Scientist: The target is the tRNA-binding domain of methionine--tRNA ligase from Listeria monocytogenes serotype 4b: DFDKIDLRVAEVKQVDKVKKADKLLCFQLDLGEGKLRQVLSGIAEFYQPEELIGKKVIVVSNLKPVKLRGLMSEGMILSGEKDGKLSVIEASSALPNGAKVK

The starting binder is a nanobody, numbered sequentially along its chain: QVQLVESGGGMVQPGGSLRLSCAASGFTFSEYQISWVRRAPGKGPEWVSVISGNGRKTSYADSVEGRFTISRDNAKNTLYLQMNSLKPEDTALYYCARGFYPDEDGDGYWGQGTQVTVSS

This is the structural model for those sequences.
Amino acid sequence: DFDKIDLRVAEVKQVDKVKKADKLLCFQLDLGEGKLRQVLSGIAEFYQPEELIGKKVIVVSNLKPVKLRGLMSEGMILSGEKDGKLSVIEASSALPNGAKVK
Amino acid sequence: QVQLVESGGGMVQPGGSLRLSCAASGFTFSEYQISWVRRAPGKGPEWVSVISGNGRKTSYADSVEGRFTISRDNAKNTLYLQMNSLKPEDTALYYCARGFYPDEDGDGYWGQGTQVTVSS
């Protein structure tokens, strides 16, 4: 059910490459929670970390945390893909961090 | 070996300014983004700001945006934080960091920190 998925606007505050995982990026995301939320995403081949800083992305925020390569991931960043081209799904800069997507 | 050494902290009245420095060695400074992180008394680490390796991208925590400015001088291997309009809640030990993770198996290097105290 769509209603069971909690989608939130998040601002990308910092992105790091993950040691020994060439396809992973580690995101520090601001969802308005008073602390940053760490999320890993397999989009490193499509982005350099600095391109992502400041973007507002859409995050599945109610996933069970998982550990990947020793790092905790507490969500999933939505992306679109067609014809070998991938992009994160961006929200308007007018939306506050943590805004619910419906 | 990677070393990061912060300096420039001190005591200042509310509304005052300070400029922090971070001297980096043991790695190619210009290839890495560097962050400022602070730790207030009795609290865990709070992310403050990041600057990309070439200095062209910056990001700030909401609590400091408009008051703090991160910068770097790659010729001098030095990171800076200009802090204006300081408030008592900015009181903290300030670290520069290469990498910011909740550290279980992360790859982060932090300095020893420089104390900033804002009080009348």

Colleague: All the structures and outcomes here come from computed predictions, and none has been measured.

Scientist: The first candidate is Gly99→Phe, in the binder's CDR3 loop. The glycine only grazes target Gln14 and Asp16. What happens?

Colleague: It is predicted to improve binding and becomes the best design so far. Phe99 rests against target Asp16, although binder Asp105 loses its contact with target Gly70. A side chain here may fill empty space or restrain a loop that glycine leaves flexible.

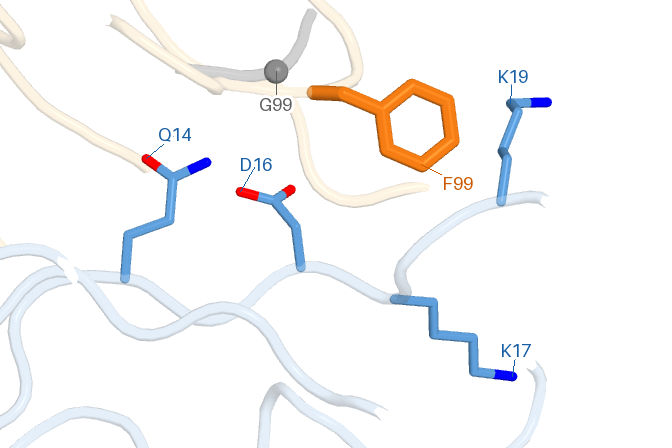
Gly99→Phe, with the old residue in gray, the new one in orange, and target Gln14, Asp16, Lys17 and Lys19 in blue. Dashes in these pictures mark polar contacts in a single prediction; only those that persist from model to model count as bonds in the text.

Scientist: Next door, Phe100 lies against target Gln28, and its backbone hydrogen-bonds to target Asp16. What about Phe100→His?

Colleague: That is a large predicted loss, so Phe100 stays. The binder can't be placed reliably, leaving no new contacts to interpret. Perhaps the smaller, more polar ring cannot replace phenylalanine's packing.

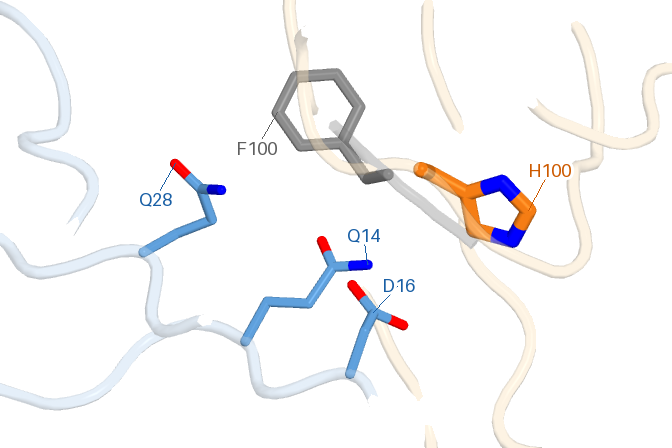
Phe100→His, with target Gln14, Asp16 and Gln28.

Scientist: Further along CDR3, Pro102 just brushes target Gln38. How does Pro102→Thr fare?

Colleague: It is expected to help, and it joins Phe99 in the best design so far. Thr102 packs against target Gln38 and hydrogen-bonds to it through both backbone and side chain, while binder Asp103 gains contact with target Leu71. Threonine offers a hydroxyl and a backbone NH that proline lacks, which probably suits the glutamine's amide.

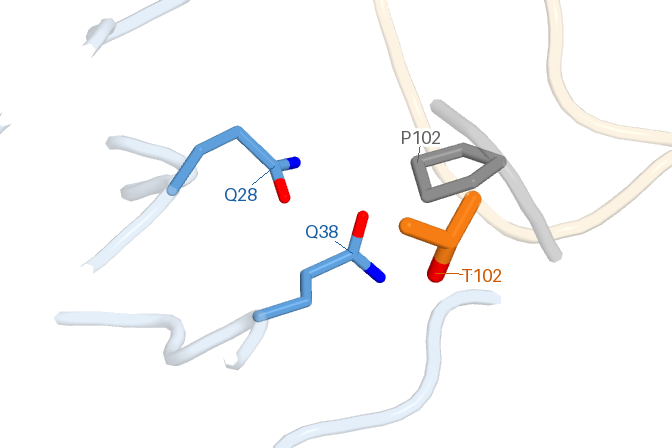
Pro102→Thr beside target Gln28 and Gln38.

Scientist: In CDR2, Ser52 makes marginal contact with Glu50, on a target helix. What does Ser52→Lys do?

Colleague: It is predicted to destabilize the complex severely, and serine is kept. No dependable binding arrangement emerges, so contacts can't explain the result. Despite the opposite charge nearby, lysine may simply be too long for this spot.

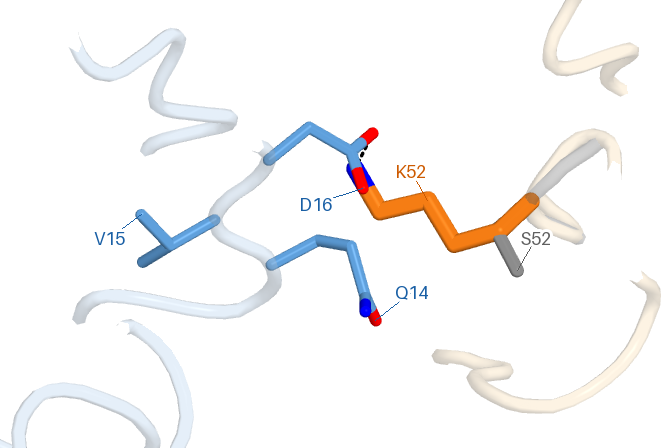
Ser52→Lys, with the old binder laid onto the new pose and target Gln14, Val15 and Asp16 drawn.

Scientist: Back in CDR3, Asp103 hydrogen-bonds to the target's Gln38 and Met72 backbone, and nestles against its Leu71 and Met72. And Asp103→Phe?

Colleague: That is probably a predicted loss, so it isn't carried forward. Phe103 finds no consistent contact, and binder Thr102 loses its backbone bond to target Gln38. Binder Tyr101 gains contacts with the target's Val18 and Lys19 backbone, but these may not make up for aspartate's hydrogen bonds.

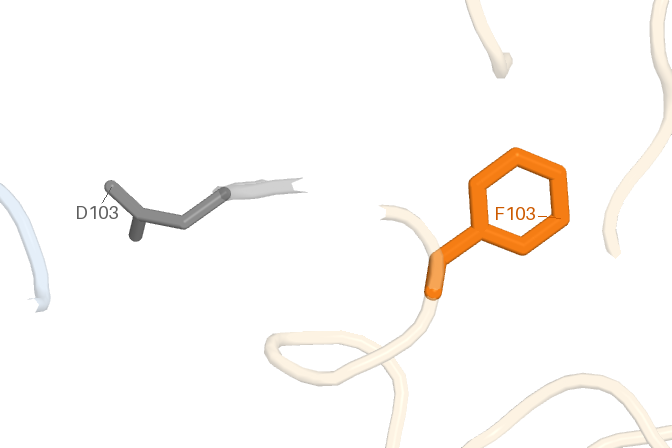
Asp103→Phe, with the old binder laid onto the new pose and no target residue close enough to draw.

Scientist: Binder Phe99 currently rests against target Asp16. What comes of Phe99→Glu?

Colleague: It is predicted to impair binding and is dropped. Glu99 still touches Asp16 and forms a salt bridge with target Lys19, but binder Asp62 loses its bridge to target Lys13. Placing a negative charge against Asp16 likely costs more than the new pairing returns.

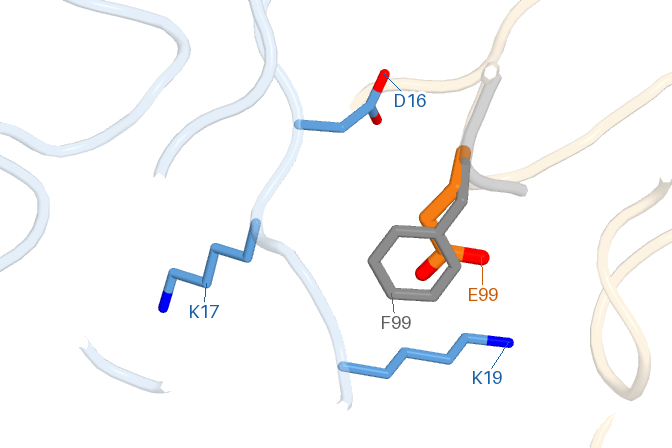
Phe99→Glu, with target Asp16, Lys17 and Lys19.

Scientist: And Phe99→Arg, replacing that same ring against target Asp16?

Colleague: A predicted gain, so the best design so far now carries Arg99 and Thr102. Arginine also packs against Asp16, with no salt bridge evident, so the contacts alone don't explain the difference. A polar side chain able to donate hydrogen bonds may suit that acidic neighbor better than a plain hydrophobic ring.

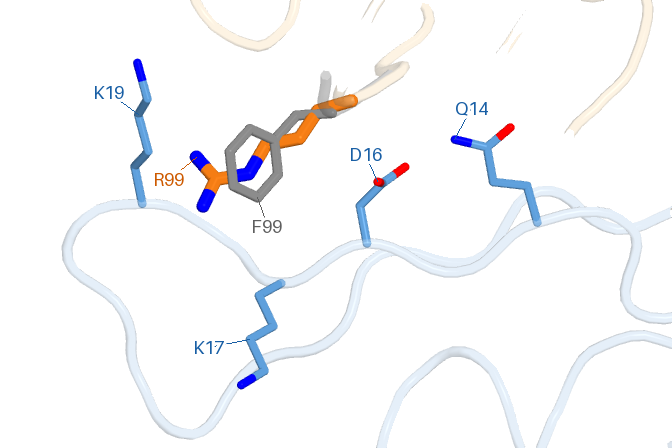
Phe99→Arg among target Gln14, Asp16, Lys17 and Lys19.

Scientist: Lys57 in CDR2 only skims target Glu50, Glu51 and Ile53. How does Lys57→His compare?

Colleague: It is expected to hurt slightly, so lysine remains. His57 settles against target Ile53, and binder Tyr109 gains a hydrogen bond to target Lys19. Giving up a positive charge near the glutamates may narrowly outweigh those additions.

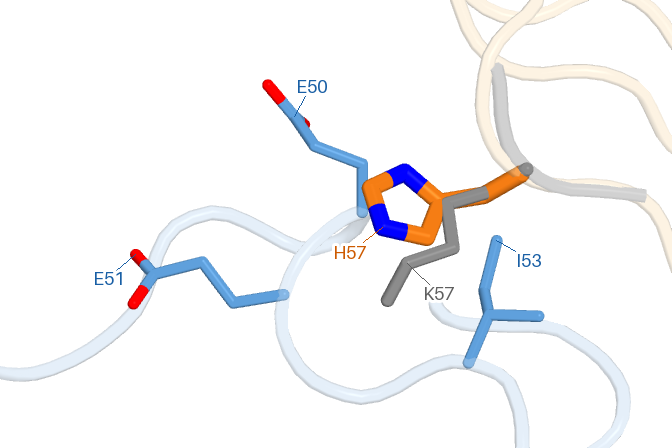
Lys57→His near target Glu50, Glu51 and Ile53.

Scientist: What about Asp103→Leu, where the aspartate engages target Gln38, Leu71 and Met72?

Colleague: This candidate is predicted to destabilize the complex and is set aside. Leu103 hardly reaches target Leu71. Binder Arg99 and Tyr101 shift their contacts, while the backbones of Phe100 and Thr102 lose their bonds to target Gln28 and Gln38, respectively. Leucine resembles aspartate in shape, which suggests that the polar end helps hold the loop in place.

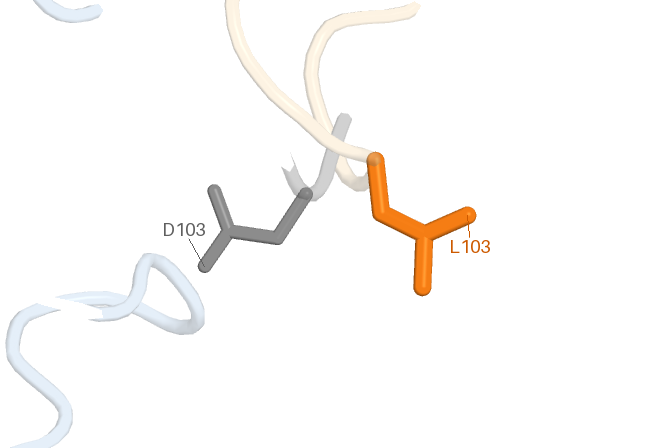
Asp103→Leu, with the old binder overlaid on the new pose and no target residue near enough to show.

Scientist: Asp103→Ile also replaces the side chain bonded to target Gln38 and Met72. What is the result?

Colleague: A predicted loss, so aspartate stays. Ile103 lies against target Gln38, Met72 and Glu74, and other new contacts include a salt bridge from binder Glu104 to target Lys67. However, binder Phe100 loses its backbone bond to target Gln28. Packing seems a poor substitute for aspartate's hydrogen bonds.

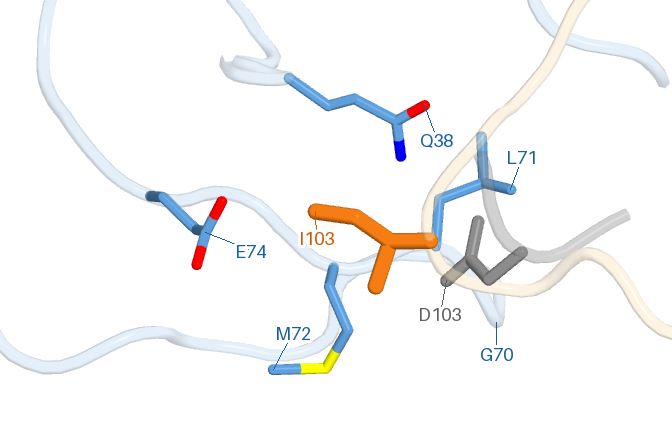
Asp103→Ile, with target Gln38, Gly70, Leu71, Met72 and Glu74.

Scientist: Binder Thr102 holds target Gln38 through packing and hydrogen bonds. How does Thr102→Lys do?

Colleague: Predicted binding is about the same, and threonine is retained. Lys102 keeps the packing and backbone bond with Gln38, and reaches target Leu36, touching it and bonding to its backbone. Binder Arg99 slips off target Asp16, among other shifts, so the gains and losses may cancel.

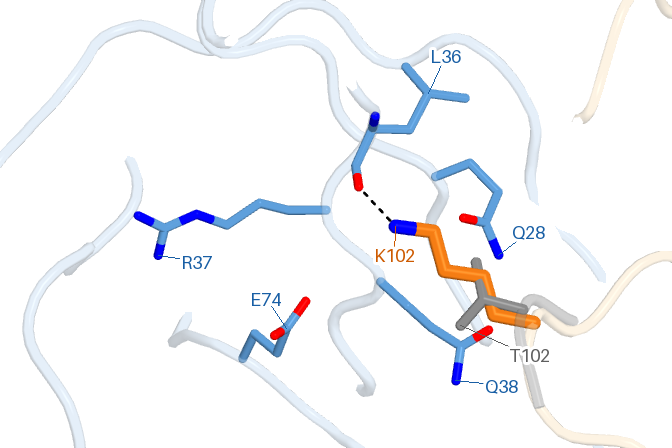
Thr102→Lys, with target Gln28, Leu36, Arg37, Gln38 and Glu74.

Scientist: What does Asp103→Tyr do in aspartate's place against target Gln38, Leu71 and Met72?

Colleague: It is predicted to impair binding and isn't kept. Tyr103 leans on target Met72 and Glu74 without reproducing aspartate's hydrogen bonds, and the side chain of binder Thr102 switches its bond from target Gln38 to Gln28. Salt bridges appear elsewhere, but apparently don't compensate for the disturbed network around Gln38.

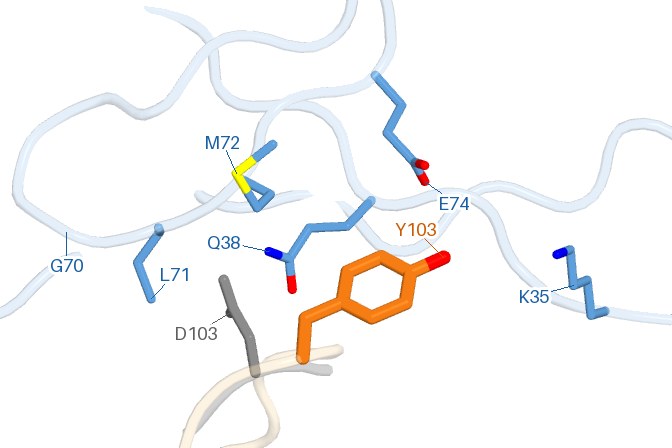
Asp103→Tyr, with target Lys35, Gln38, Gly70, Leu71, Met72 and Glu74.

Scientist: Binder Arg99 sits against target Asp16. What about Arg99→Tyr?

Colleague: Little change is expected, so arginine stays. Tyr99 contacts target Asp16 and Lys19, and binder Asp107 also engages Lys19, while Phe100 loses its backbone bond to target Gln28. Tyrosine's hydroxyl may supply the polarity that phenylalanine lacks.

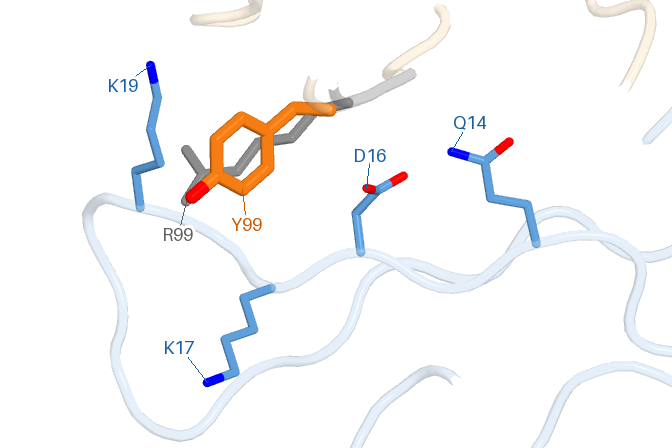
Arg99→Tyr beside target Gln14, Asp16, Lys17 and Lys19.

Scientist: And Asp103→Thr, where the aspartate bonds to the target's Gln38 and Met72 backbone?

Colleague: That mutation is expected to hurt and is discarded. Thr103 touches target Leu71, but bonds to the backbone of target Gly70 instead. Binder Arg99, Phe100 and Tyr101 lose contacts as others form. Being small and polar seems insufficient here, and aspartate's geometry or charge probably matters.

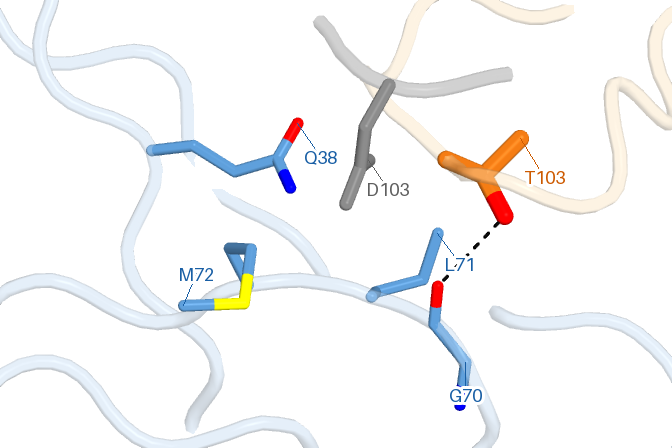
Asp103→Thr, with target Gln38, Gly70, Leu71 and Met72.

Scientist: Ser59 in CDR2 touches target Lys13 and hydrogen-bonds to its backbone. What follows from Ser59→Thr?

Colleague: The complex is predicted to be about as stable, and serine remains. Thr59 preserves those contacts, presumably because it keeps a hydroxyl, and also reaches target Ile53. Gains in this region may be offset by CDR3 losing contacts with target Asp16 and Gln28.

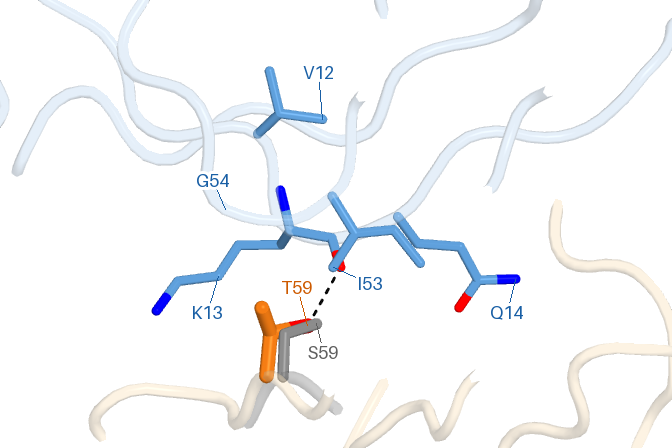
Ser59→Thr, with target Val12, Lys13, Gln14, Ile53 and Gly54.

Scientist: Arg99→Asn shortens the side chain lying against target Asp16. How does it fare?

Colleague: There is no clear predicted gain or loss, so it isn't adopted. Asn99 hydrogen-bonds to Asp16, and binder Tyr101 now packs against that residue. A neutral hydrogen-bond donor appears to serve as well as a charged one.

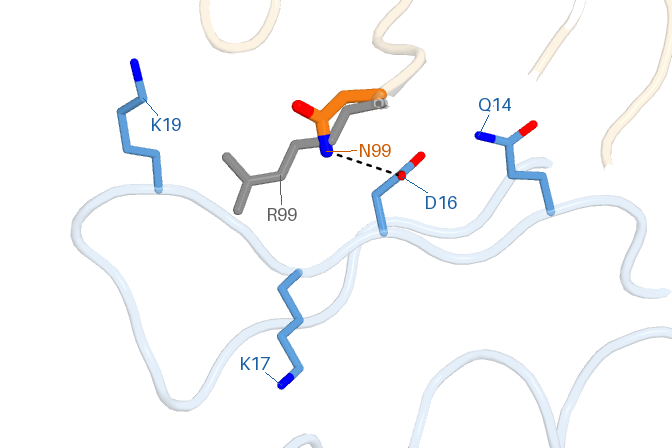
Arg99→Asn, with target Gln14, Asp16, Lys17 and Lys19.

Scientist: What about Arg99→Lys, at the same contact with target Asp16?

Colleague: Binding is predicted to hold roughly steady, and arginine is kept. Lys99 maintains that packing and bonds to the backbone of target Lys17, while binder Phe100 loses its backbone bond to target Gln28. It looks like an even trade between similar side chains.

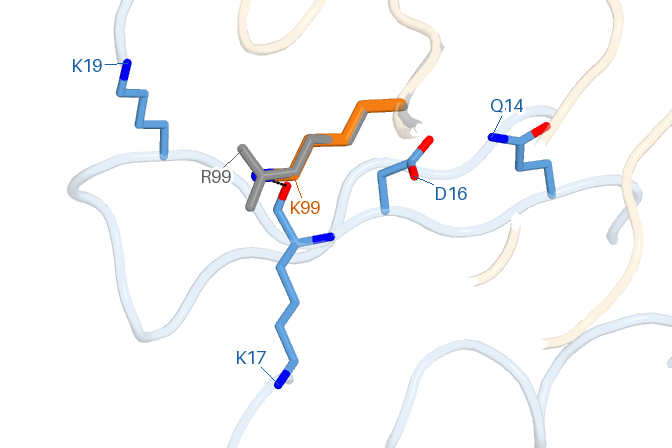
Arg99→Lys near target Gln14, Asp16, Lys17 and Lys19.

Scientist: And Arg99→Gln, putting an amide where arginine meets target Asp16?

Colleague: The predicted effect is about neutral, leaving Arg99 in place. Gln99 only brushes target Gln14, Asp16, Lys17 and Lys19. Other binder residues may compensate: Tyr101 meets Asp16, Asp107 meets Lys19, and Glu65 forms a salt bridge with target Lys13.

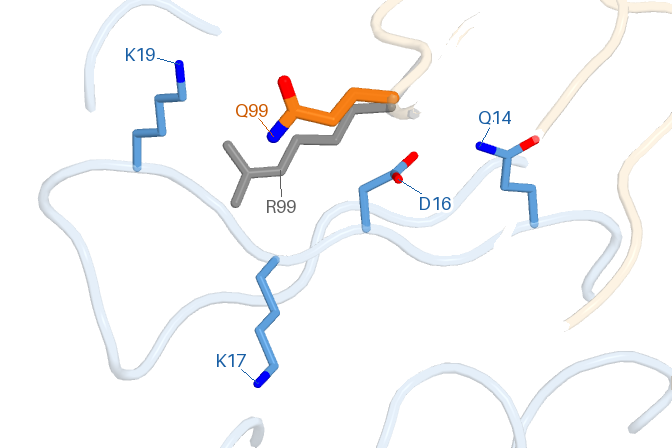
Arg99→Gln among target Gln14, Asp16, Lys17 and Lys19.

Scientist: Which design is best overall?

Colleague: The one carrying Gly99→Arg/Pro102→Thr, a large predicted gain over the start, with a confidently modelled interface: QVQLVESGGGMVQPGGSLRLSCAASGFTFSEYQISWVRRAPGKGPEWVSVISGNGRKTSYADSVEGRFTISRDNAKNTLYLQMNSLKPEDTALYYCARRFYTDEDGDGYWGQGTQVTVSS

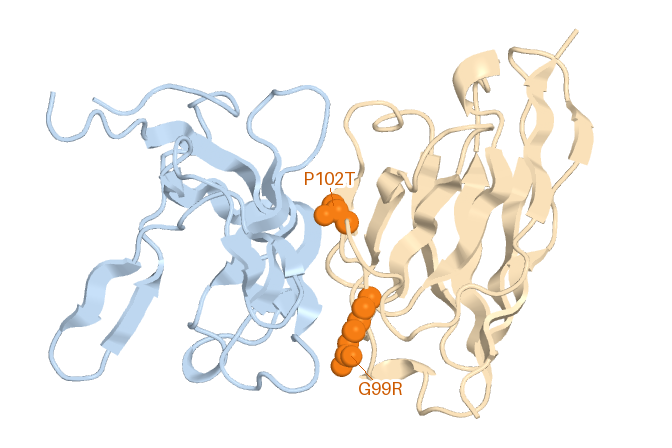
The whole final complex, with the target pale blue, the binder pale orange, and the side chains from Gly99→Arg/Pro102→Thr as orange spheres.

Scientist: So what does this target want from a binder?

Colleague: The predictions favor a CDR3 that hydrogen-bonds to the target's strands at Asp16, Gln28 and Gln38 and packs against its Leu71 and Met72. Binder position 99 prefers a polar, nonacidic side chain, with arginine, lysine, asparagine, glutamine and tyrosine about equal. Position 100 favors phenylalanine over histidine. At 102, threonine and lysine both serve, and they share a backbone bond to Gln38. Position 103 favors aspartate over every replacement tried.

Outside CDR3, binder Gln33, Ser35, Trp47, Val50, Tyr60 and Asp62 hold the target strand from Lys13 to Asp16, though no mutation tests them. Binder position 59 joins them and accepts either serine or threonine.

The predictions argue most strongly against lysine at 52 and histidine at 100. They also disfavor glycine or glutamate at 99, proline at 102 and, mildly, histidine at 57. At 103, they favor keeping aspartate's hydrogen bonds over trading them for hydrophobic bulk.